Fitting a nanobody to the helical face of a CdiI immunity protein

A helical surface that mixes small nonpolar patches with hydroxyl groups and charges poses two chemical problems at once. A binder must cover the nonpolar atoms closely, and it must offer partners to the polar groups it shields from water. The target here, a CdiI immunity protein domain-containing protein from Erwiniaceae, presents such a surface.

Target sequence: MDTDTSKPCEPDTVIIINFGQDCDLIDEDCDFSTLLYDYLKTATPFSLRQLLANLNEIENQDDGYEVILARYNGEFTPCRWDMTPSEWVSTVRALTVEYLISNGHSANFSEF

Starting nanobody: EVQLVESGGGLVQAGGSLRLSCVASGITVRRNVLAWYRQPPGNERDWVATIFRERINYADSVKGRFTVSRDNAKNTLYLQMNSLEPEDTATYYCWDARHQIWGQGTLVTVSS

Predicted structure:
């Protein structure tokens, strides 16, 4: 992932749509888990694996959290859910893996 | 340094109960996504349960028999296992999503 928004990536959808300014259109209370599972249930396994790859890249980059903050320029607001950027990224990654496993996709944890 | 230490495993007869503990250091169990996994002999690790804030999700094979809880003051995650079956025999691991760290595991053997 980089700051160039002309190159779309999978986190764009979940951050801007599900966790964006209009999240109350998805869930009146903007509950974190409800917003996330709304995205997860409509995404393909391929898209979810792309999301996991992007999130893993952020976690392993020296400036990864600076990149995600710059790319979304105020639209990425994890503090709204009482989270730091790193907590948001690790939480979404873990719950996405759980979702894949619960829905009968790869259970091999070492892939993530 | 982040560490997870499981304990409470042992030998139990079918129908019995055990409570496993996972003591964490270097992280706060209240803030992190934590999970229980198990590895049956000769098999891959299987997801058992995940806890995130007030949400707990269980694998179908343990639902209704296993209960996850935590004690924030002791920074400890628990797995209460009831109505144990021989198929529950495995090494049980706790896992921290943020650091992708496993504990050393604790062996549970359920005899028929």
């Amino acid at each position: 992932m980089d700051t160039d928004t002309s190159k779309p990536c999978e986190p764009d959808t979940v951050i801007i749509i599900n966790f964006g300014q209009d999240c109350d259109l998805i869930d009146e209370d903007c509950d974190f888990s409800t917003l996330l599972y709304d995205y997860l249930k409509t995404a393909t396994p391929f898209s979810l694996r792309q999301l996991l790859a992007n999130l893993n890249e952020i976690e392993n980059q020296d400036d990864g959290y600076e990149v995600i903050l710059a790319r979304y320029n105020g639209e990425f607001t994890p503090c709204r859910w009482d989270m730091t950027p790193s907590e948001w990224v690790s939480t979404v990654r873990a719950l996405t893996v759980e979702y894949l496993i619960s829905n009968g996709h790869s259970a091999n944890f070492s892939e993530f | 340094e982040v560490q997870l230490v499981e304990s409470g495993g042992g030998l139990v007869q079918a129908g019995g109960s055990l409570r496993l503990s996972c003591v964490a250091s270097g992280i706060t169990v209240r803030r992190n996504v934590l999970a229980w996994y198990r590895q049956p002999p000769g098999n891959e690790r299987d997801w058992v349960a995940t806890i995130f804030r007030e949400r707990i999700n269980y694998a179908d094979s343990v639902k209704g028999r296993f209960t996850v809880s935590r004690d924030n003051a002791k920074n400890t995650l628990y797995l209460q296992m009831n109505s144990l079956e021989p198929e529950d025999t495995a090494t049980y691991y706790c896992w921290d999503a943020r650091h992708q760290i496993w504990g050393q595991g604790t062996l549970v053997t359920v005899s028929s």

Numbering is sequential along each chain, not by an antibody scheme. All structures and changes in binding come from computation, and none has been measured.

At the start, binder Val33 and Phe52 meet around target Thr91, binder Arg31 pairs with target Glu87, and the CDR3 loop lies near target Ser90 and Arg93. Each round edits the best design so far, the incumbent, and only improvements are carried forward.

Round 1. V33G + A97Q alters binder Val33 in CDR1, which rests on target Thr91 and Ala94, and binder Ala97 in CDR3, whose backbone hydrogen-bonds to target Arg93. Computed binding goes down sharply, and no reliable pose emerges. Lost packing at one position or crowding at the other could be responsible.

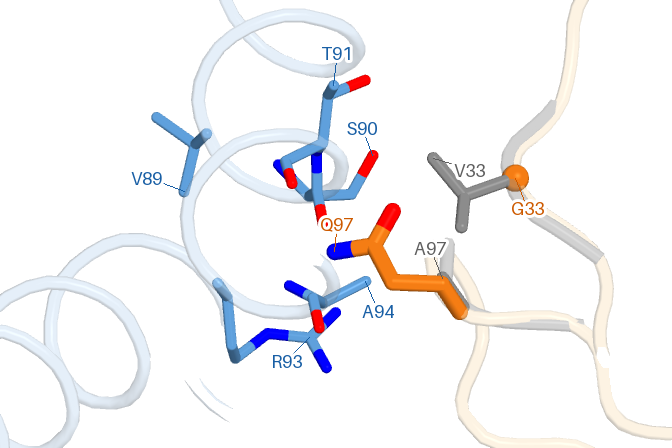
V33G + A97Q is laid onto the earlier pose, with old side chains gray, new ones orange, and target residues including Thr91, Arg93 and Ala94 blue. These views use one predicted model apiece and draw its polar contacts as dashes; some don't hold up in repeat predictions, and the text doesn't count them.

Round 2. A97N puts an amide side chain on binder Ala97, the backbone partner of target Arg93. Computed binding holds steady, so the incumbent stays. Asn97 hydrogen-bonds to the backbone of target Ser90 and touches Ala94, but binder Val33 and Trp95 lose that alanine, and binder Gln100 leaves target Arg93. Gains and losses appear to cancel.

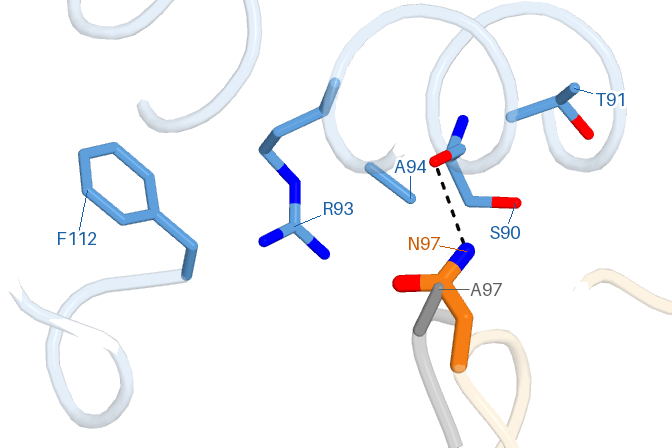
A97N is shown beside target Ser90, Arg93 and Ala94.

Round 3. F52L + N57G changes two CDR2 residues. Binder Phe52 lies against target Phe32, Met83, Thr91 and Leu95, while binder Asn57 hydrogen-bonds to target Glu98. With the pair, computed binding goes down. The variant cannot be placed confidently, and either the lost ring or the lost amide may matter.

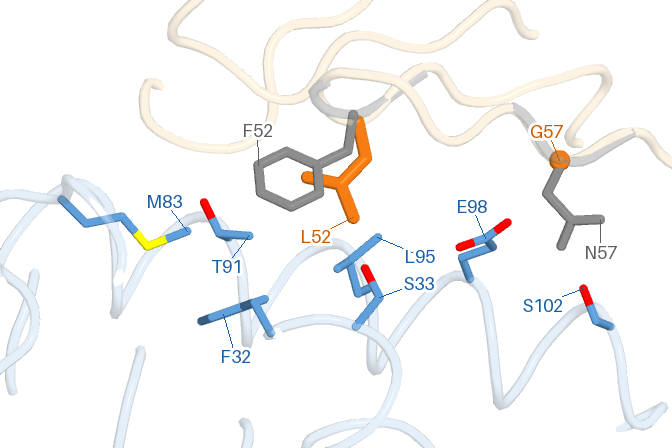
F52L + N57G is overlaid on the earlier pose near target Phe32, Met83, Leu95 and Glu98.

Round 4. V33R substitutes a long, charged side chain for the binder valine that covers target Thr91 and Ala94. Computed binding goes far down, leaving no dependable model of the complex. A space suited to valine probably cannot hold arginine or solvate its charge.

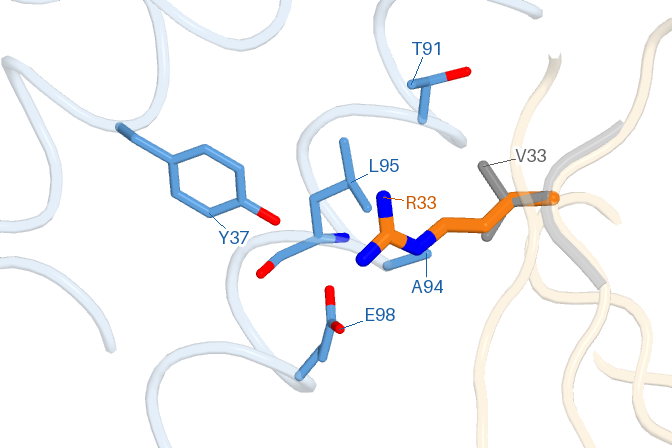
V33R is superimposed on the earlier pose among target Thr91, Ala94 and Leu95.

Round 5. R98S shortens binder Arg98 in CDR3, which hydrogen-bonds to target Ser86 and leans on Ser90. Computed binding goes up, and this variant becomes the incumbent. Ser98 hydrogen-bonds directly to target Ser90. A short polar group plausibly reaches this nearby partner without the cost of immobilizing a flexible arginine.

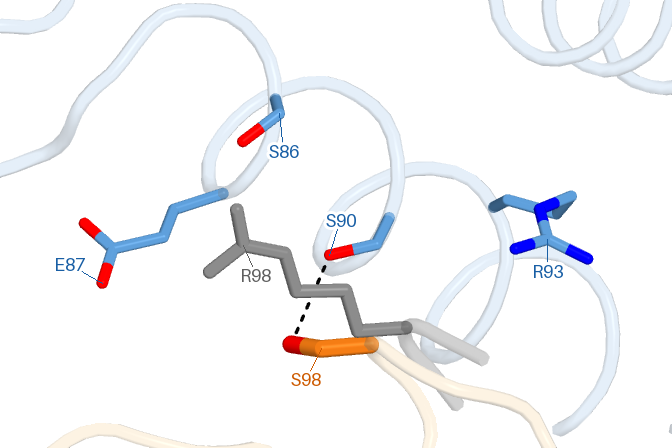
R98S appears with target Ser86, Glu87, Ser90 and Arg93.

Round 6. Q100I replaces binder Gln100, a CDR3 residue that now only grazes target Arg93 and Phe112. Computed binding is essentially unchanged, and the edit is dropped. Ile100 settles against target Arg93, a contact perhaps too peripheral to matter.

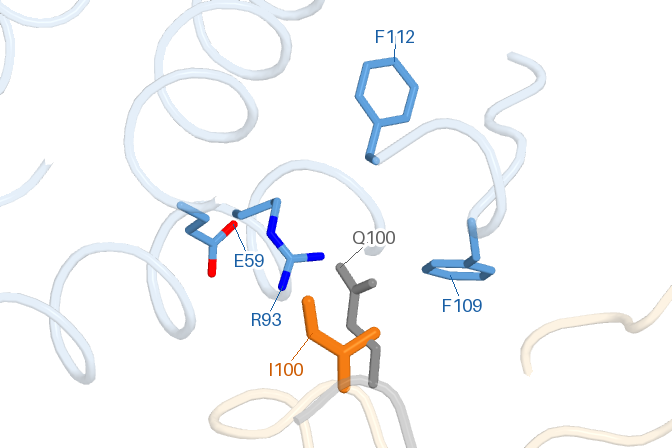
Q100I is drawn near target Arg93, Phe109 and Phe112.

Round 7. V33I adds one carbon to binder Val33, which in this incumbent touches target Thr91, Ala94 and Leu95. Computed binding goes down steeply, and the new contacts are uncertain. Since isoleucine keeps valine's nonpolar, branched character, the likely problem is size.

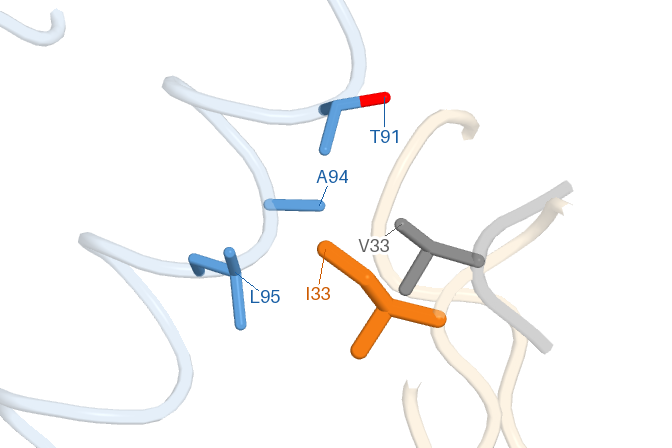
V33I faces target Thr91, Ala94 and Leu95.

Round 8. R30K exchanges one positive residue for another in CDR1, where binder Arg30 brushes target Asp82. Computed binding stays level, so arginine remains. Lys30 finds no lasting partner, and binder Val33 slips off target Leu95. Position 30 seems to contribute little with either side chain.

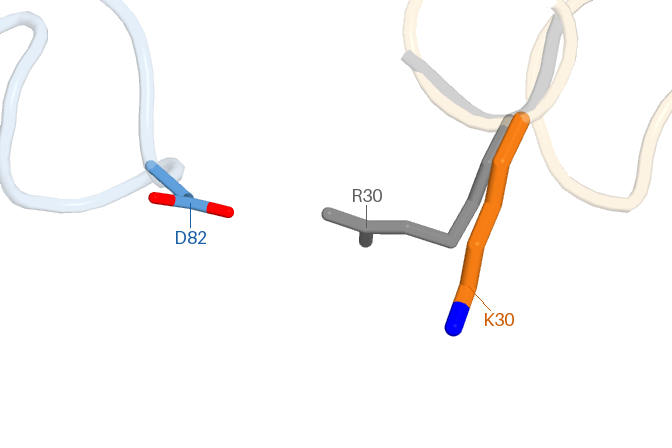
R30K is shown with target Asp82.

Round 9. R53K + S98D edits binder Arg53 in CDR2, which hydrogen-bonds to the target backbone at Trp81 and Asp82, and binder Ser98, the partner of target Ser90. Together they send computed binding far down, with no trustworthy pose. Lysine may fail to reproduce arginine's bonds, or aspartate may be repelled by target Glu87; the round cannot separate these.

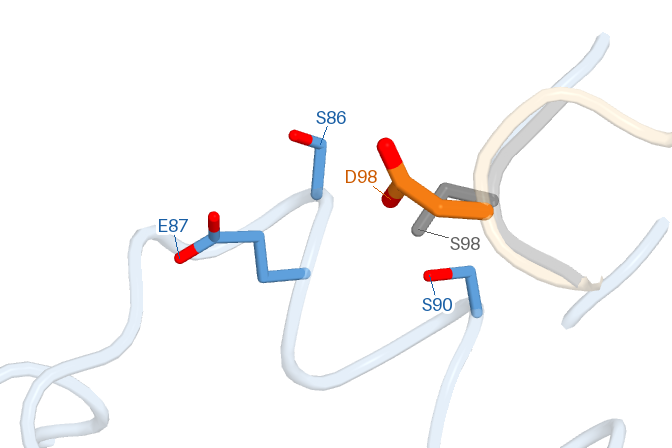
S98D is laid onto the earlier pose beside target Ser86, Glu87 and Ser90.

Round 10. F52R introduces a charge where binder Phe52 contacts target Phe32, Met83, Thr91 and Leu95. Computed binding goes down heavily. No convincing complex results, presumably because this largely nonpolar patch offers arginine little in exchange for its water.

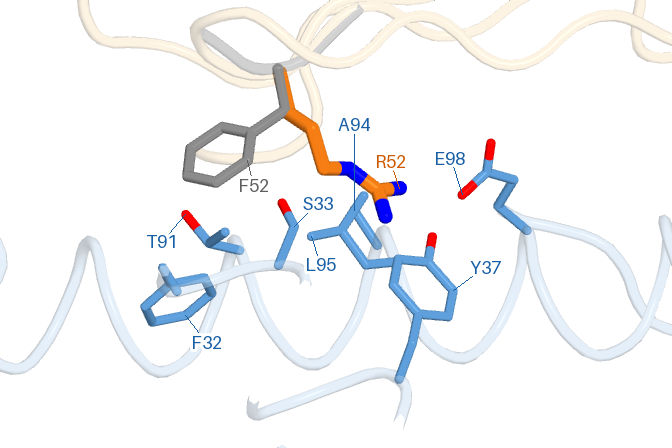
F52R is overlaid on the earlier pose near target Phe32, Thr91 and Leu95.

Round 11. F52L, now alone, swaps the binder's ring on that same patch for a branched aliphatic group. Computed binding goes down by a wide margin, and the pose is unresolved. Hydrophobicity alone seems insufficient, which points to the breadth and flatness of the ring.

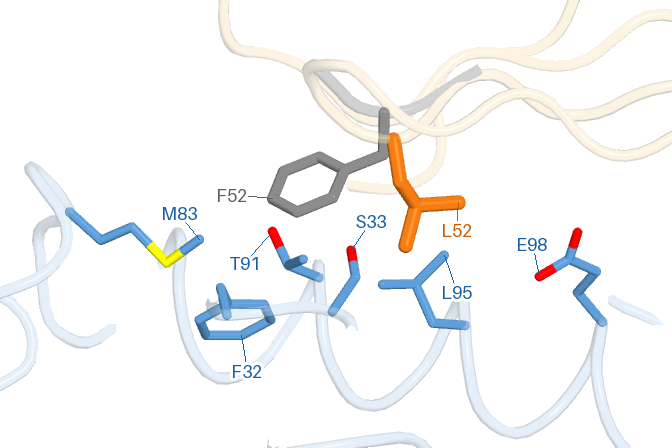
F52L is superimposed on the earlier pose among target Phe32, Met83, Thr91 and Leu95.

Round 12. F52V places a smaller side chain where binder Phe52 spans target Phe32, Met83, Thr91 and Leu95. Once more computed binding goes far down, without a reliable set of contacts. Valine probably cannot reach across the patch, and all three substitutions are consistent with a need for the ring.

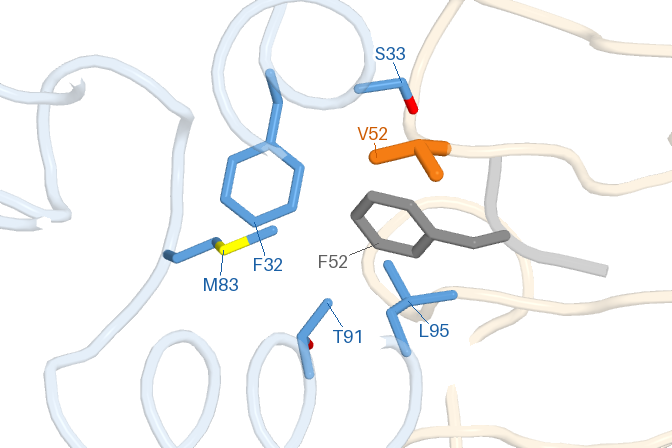
F52V appears with target Phe32, Met83, Thr91 and Leu95.

Round 13. A97N returns, this time next to binder Ser98, with Ala97 making only glancing contact with target Ser90 and Ala94. Computed binding goes down sharply, and the variant has no well-defined pose. The same edit is neutral beside Arg98 in round 2, so its effect depends on its neighbor, though the contacts do not explain why.

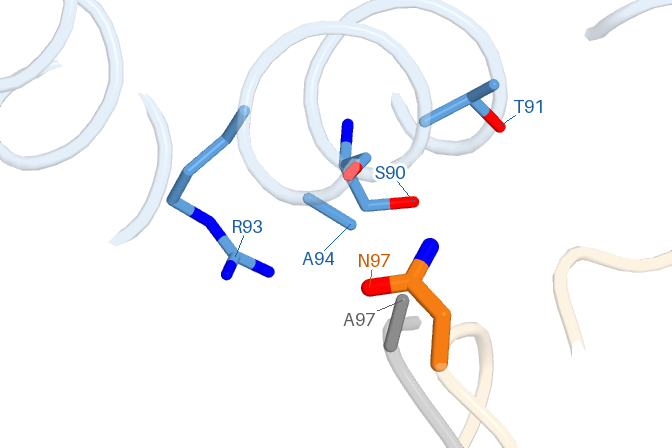
A97N is drawn against target Ser90, Thr91, Arg93 and Ala94.

Round 14. R31K + N57D alters binder Arg31 in CDR1, now salt-bridged to target Asp82 and Glu87, and binder Asn57, which touches and hydrogen-bonds to target Glu98. Computed binding goes up greatly, and both edits join R98S in the incumbent. Lys31 keeps only the Glu87 bridge, while Asp57 leaves Glu98 and just reaches target Tyr37. The binder's own Tyr37, in the framework, now hydrogen-bonds to target Glu98 and lies against it and Ile101. Meanwhile binder Trp47, Trp95 and Ser98 give up contacts with target Glu98, Ala94 and Ser90, respectively. The gain may come from this resettling of the framework, but neither edit can be credited alone.

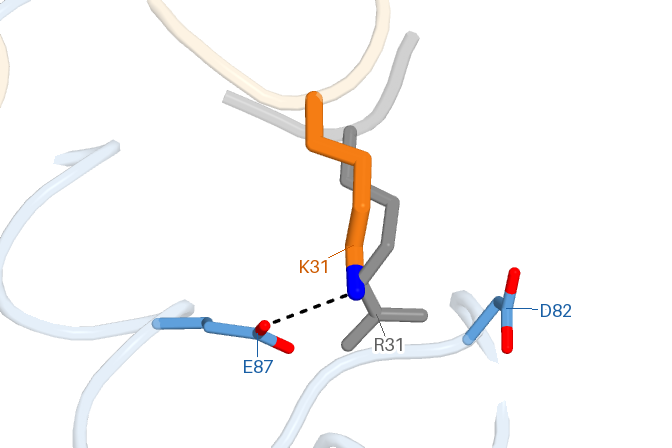
R31K is shown with target Asp82 and Glu87.

Round 15. A97N + S98E changes binder Ala97, now resting on target Ala94 and Glu98, and binder Ser98, whose backbone hydrogen-bonds to target Arg93. Computed binding goes down severely. Asn97 bonds to the backbone of target Ser90 and touches Ala94, but the new glutamate has no stable partner. Binder Trp47 regains target Glu98, while binder Trp95 loses its hydrogen bond to that residue and binder Tyr37 leaves target Ile101. An unpaired charge, extra bulk at position 97, or both may disturb the fit.

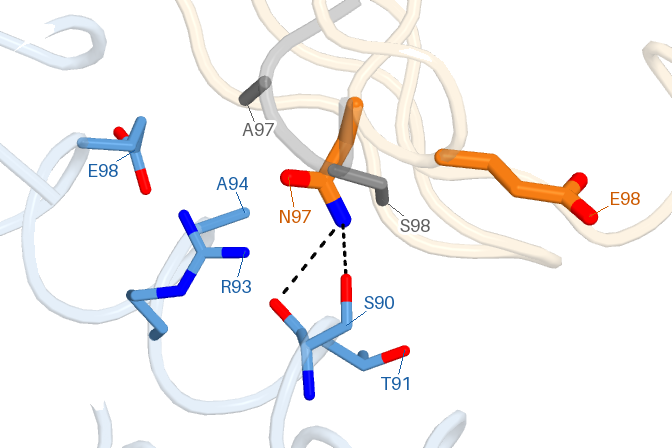
A97N + S98E appears beside target Ser90, Arg93, Ala94 and Glu98.

Round 16. S98N replaces the hydroxyl of binder Ser98, whose backbone holds target Arg93, with an amide. Computed binding goes up, and the edit is kept. Asn98 preserves the backbone bond and adds hydrogen bonds to target Ser90 and Thr91, although binder Trp102 loses target Phe109. The compact, neutral amide probably has the reach to engage both polar residues.

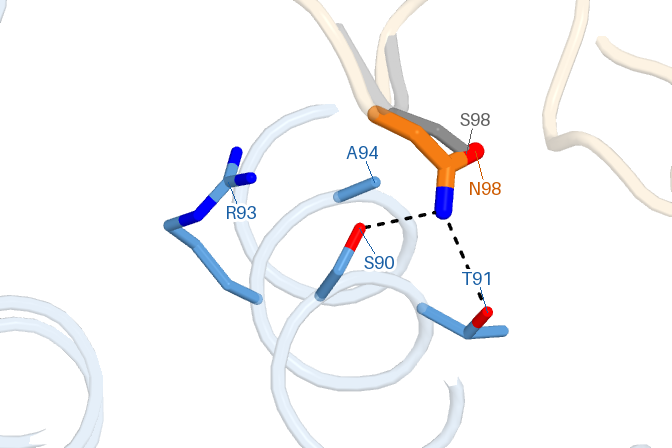
S98N is drawn with target Ser90, Thr91, Arg93 and Ala94.

The best design overall carries R31K + N57D + R98N relative to the start. Its computed binding is far higher, and its interface is predicted with confidence.

Final nanobody: EVQLVESGGGLVQAGGSLRLSCVASGITVRKNVLAWYRQPPGNERDWVATIFRERIDYADSVKGRFTVSRDNAKNTLYLQMNSLEPEDTATYYCWDANHQIWGQGTLVTVSS

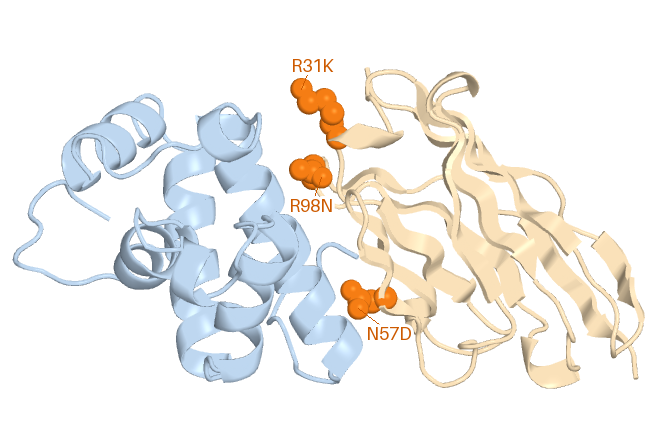
The whole final complex shows the target in pale blue and the binder in pale orange, with the side chains changed by R31K + N57D + R98N as orange spheres.

The predictions favor a closely fitted nonpolar center, with binder Phe52 spread over target Phe32, Met83, Thr91 and Leu95, and binder Val33 against target Thr91, Ala94 and Leu95. Around it they favor matched polar groups. Binder Lys31, tested only together with Asp57, pairs with target Glu87, and binder Arg53 holds the backbone of target Trp81. Binder Tyr37, Thr50 and Trp95 all hydrogen-bond to target Glu98, though their importance is not tested directly.

In the binder's CDR3, the predictions favor a small alanine at 97 and a short, neutral hydrogen-bonding residue at 98, with asparagine the best tried. They are indifferent to the edits tried at 30 and 100. They disfavor enlarging Val33 or removing the ring at 52 and, on the weaker evidence of paired edits, placing glycine at 33 or an acidic residue at 98.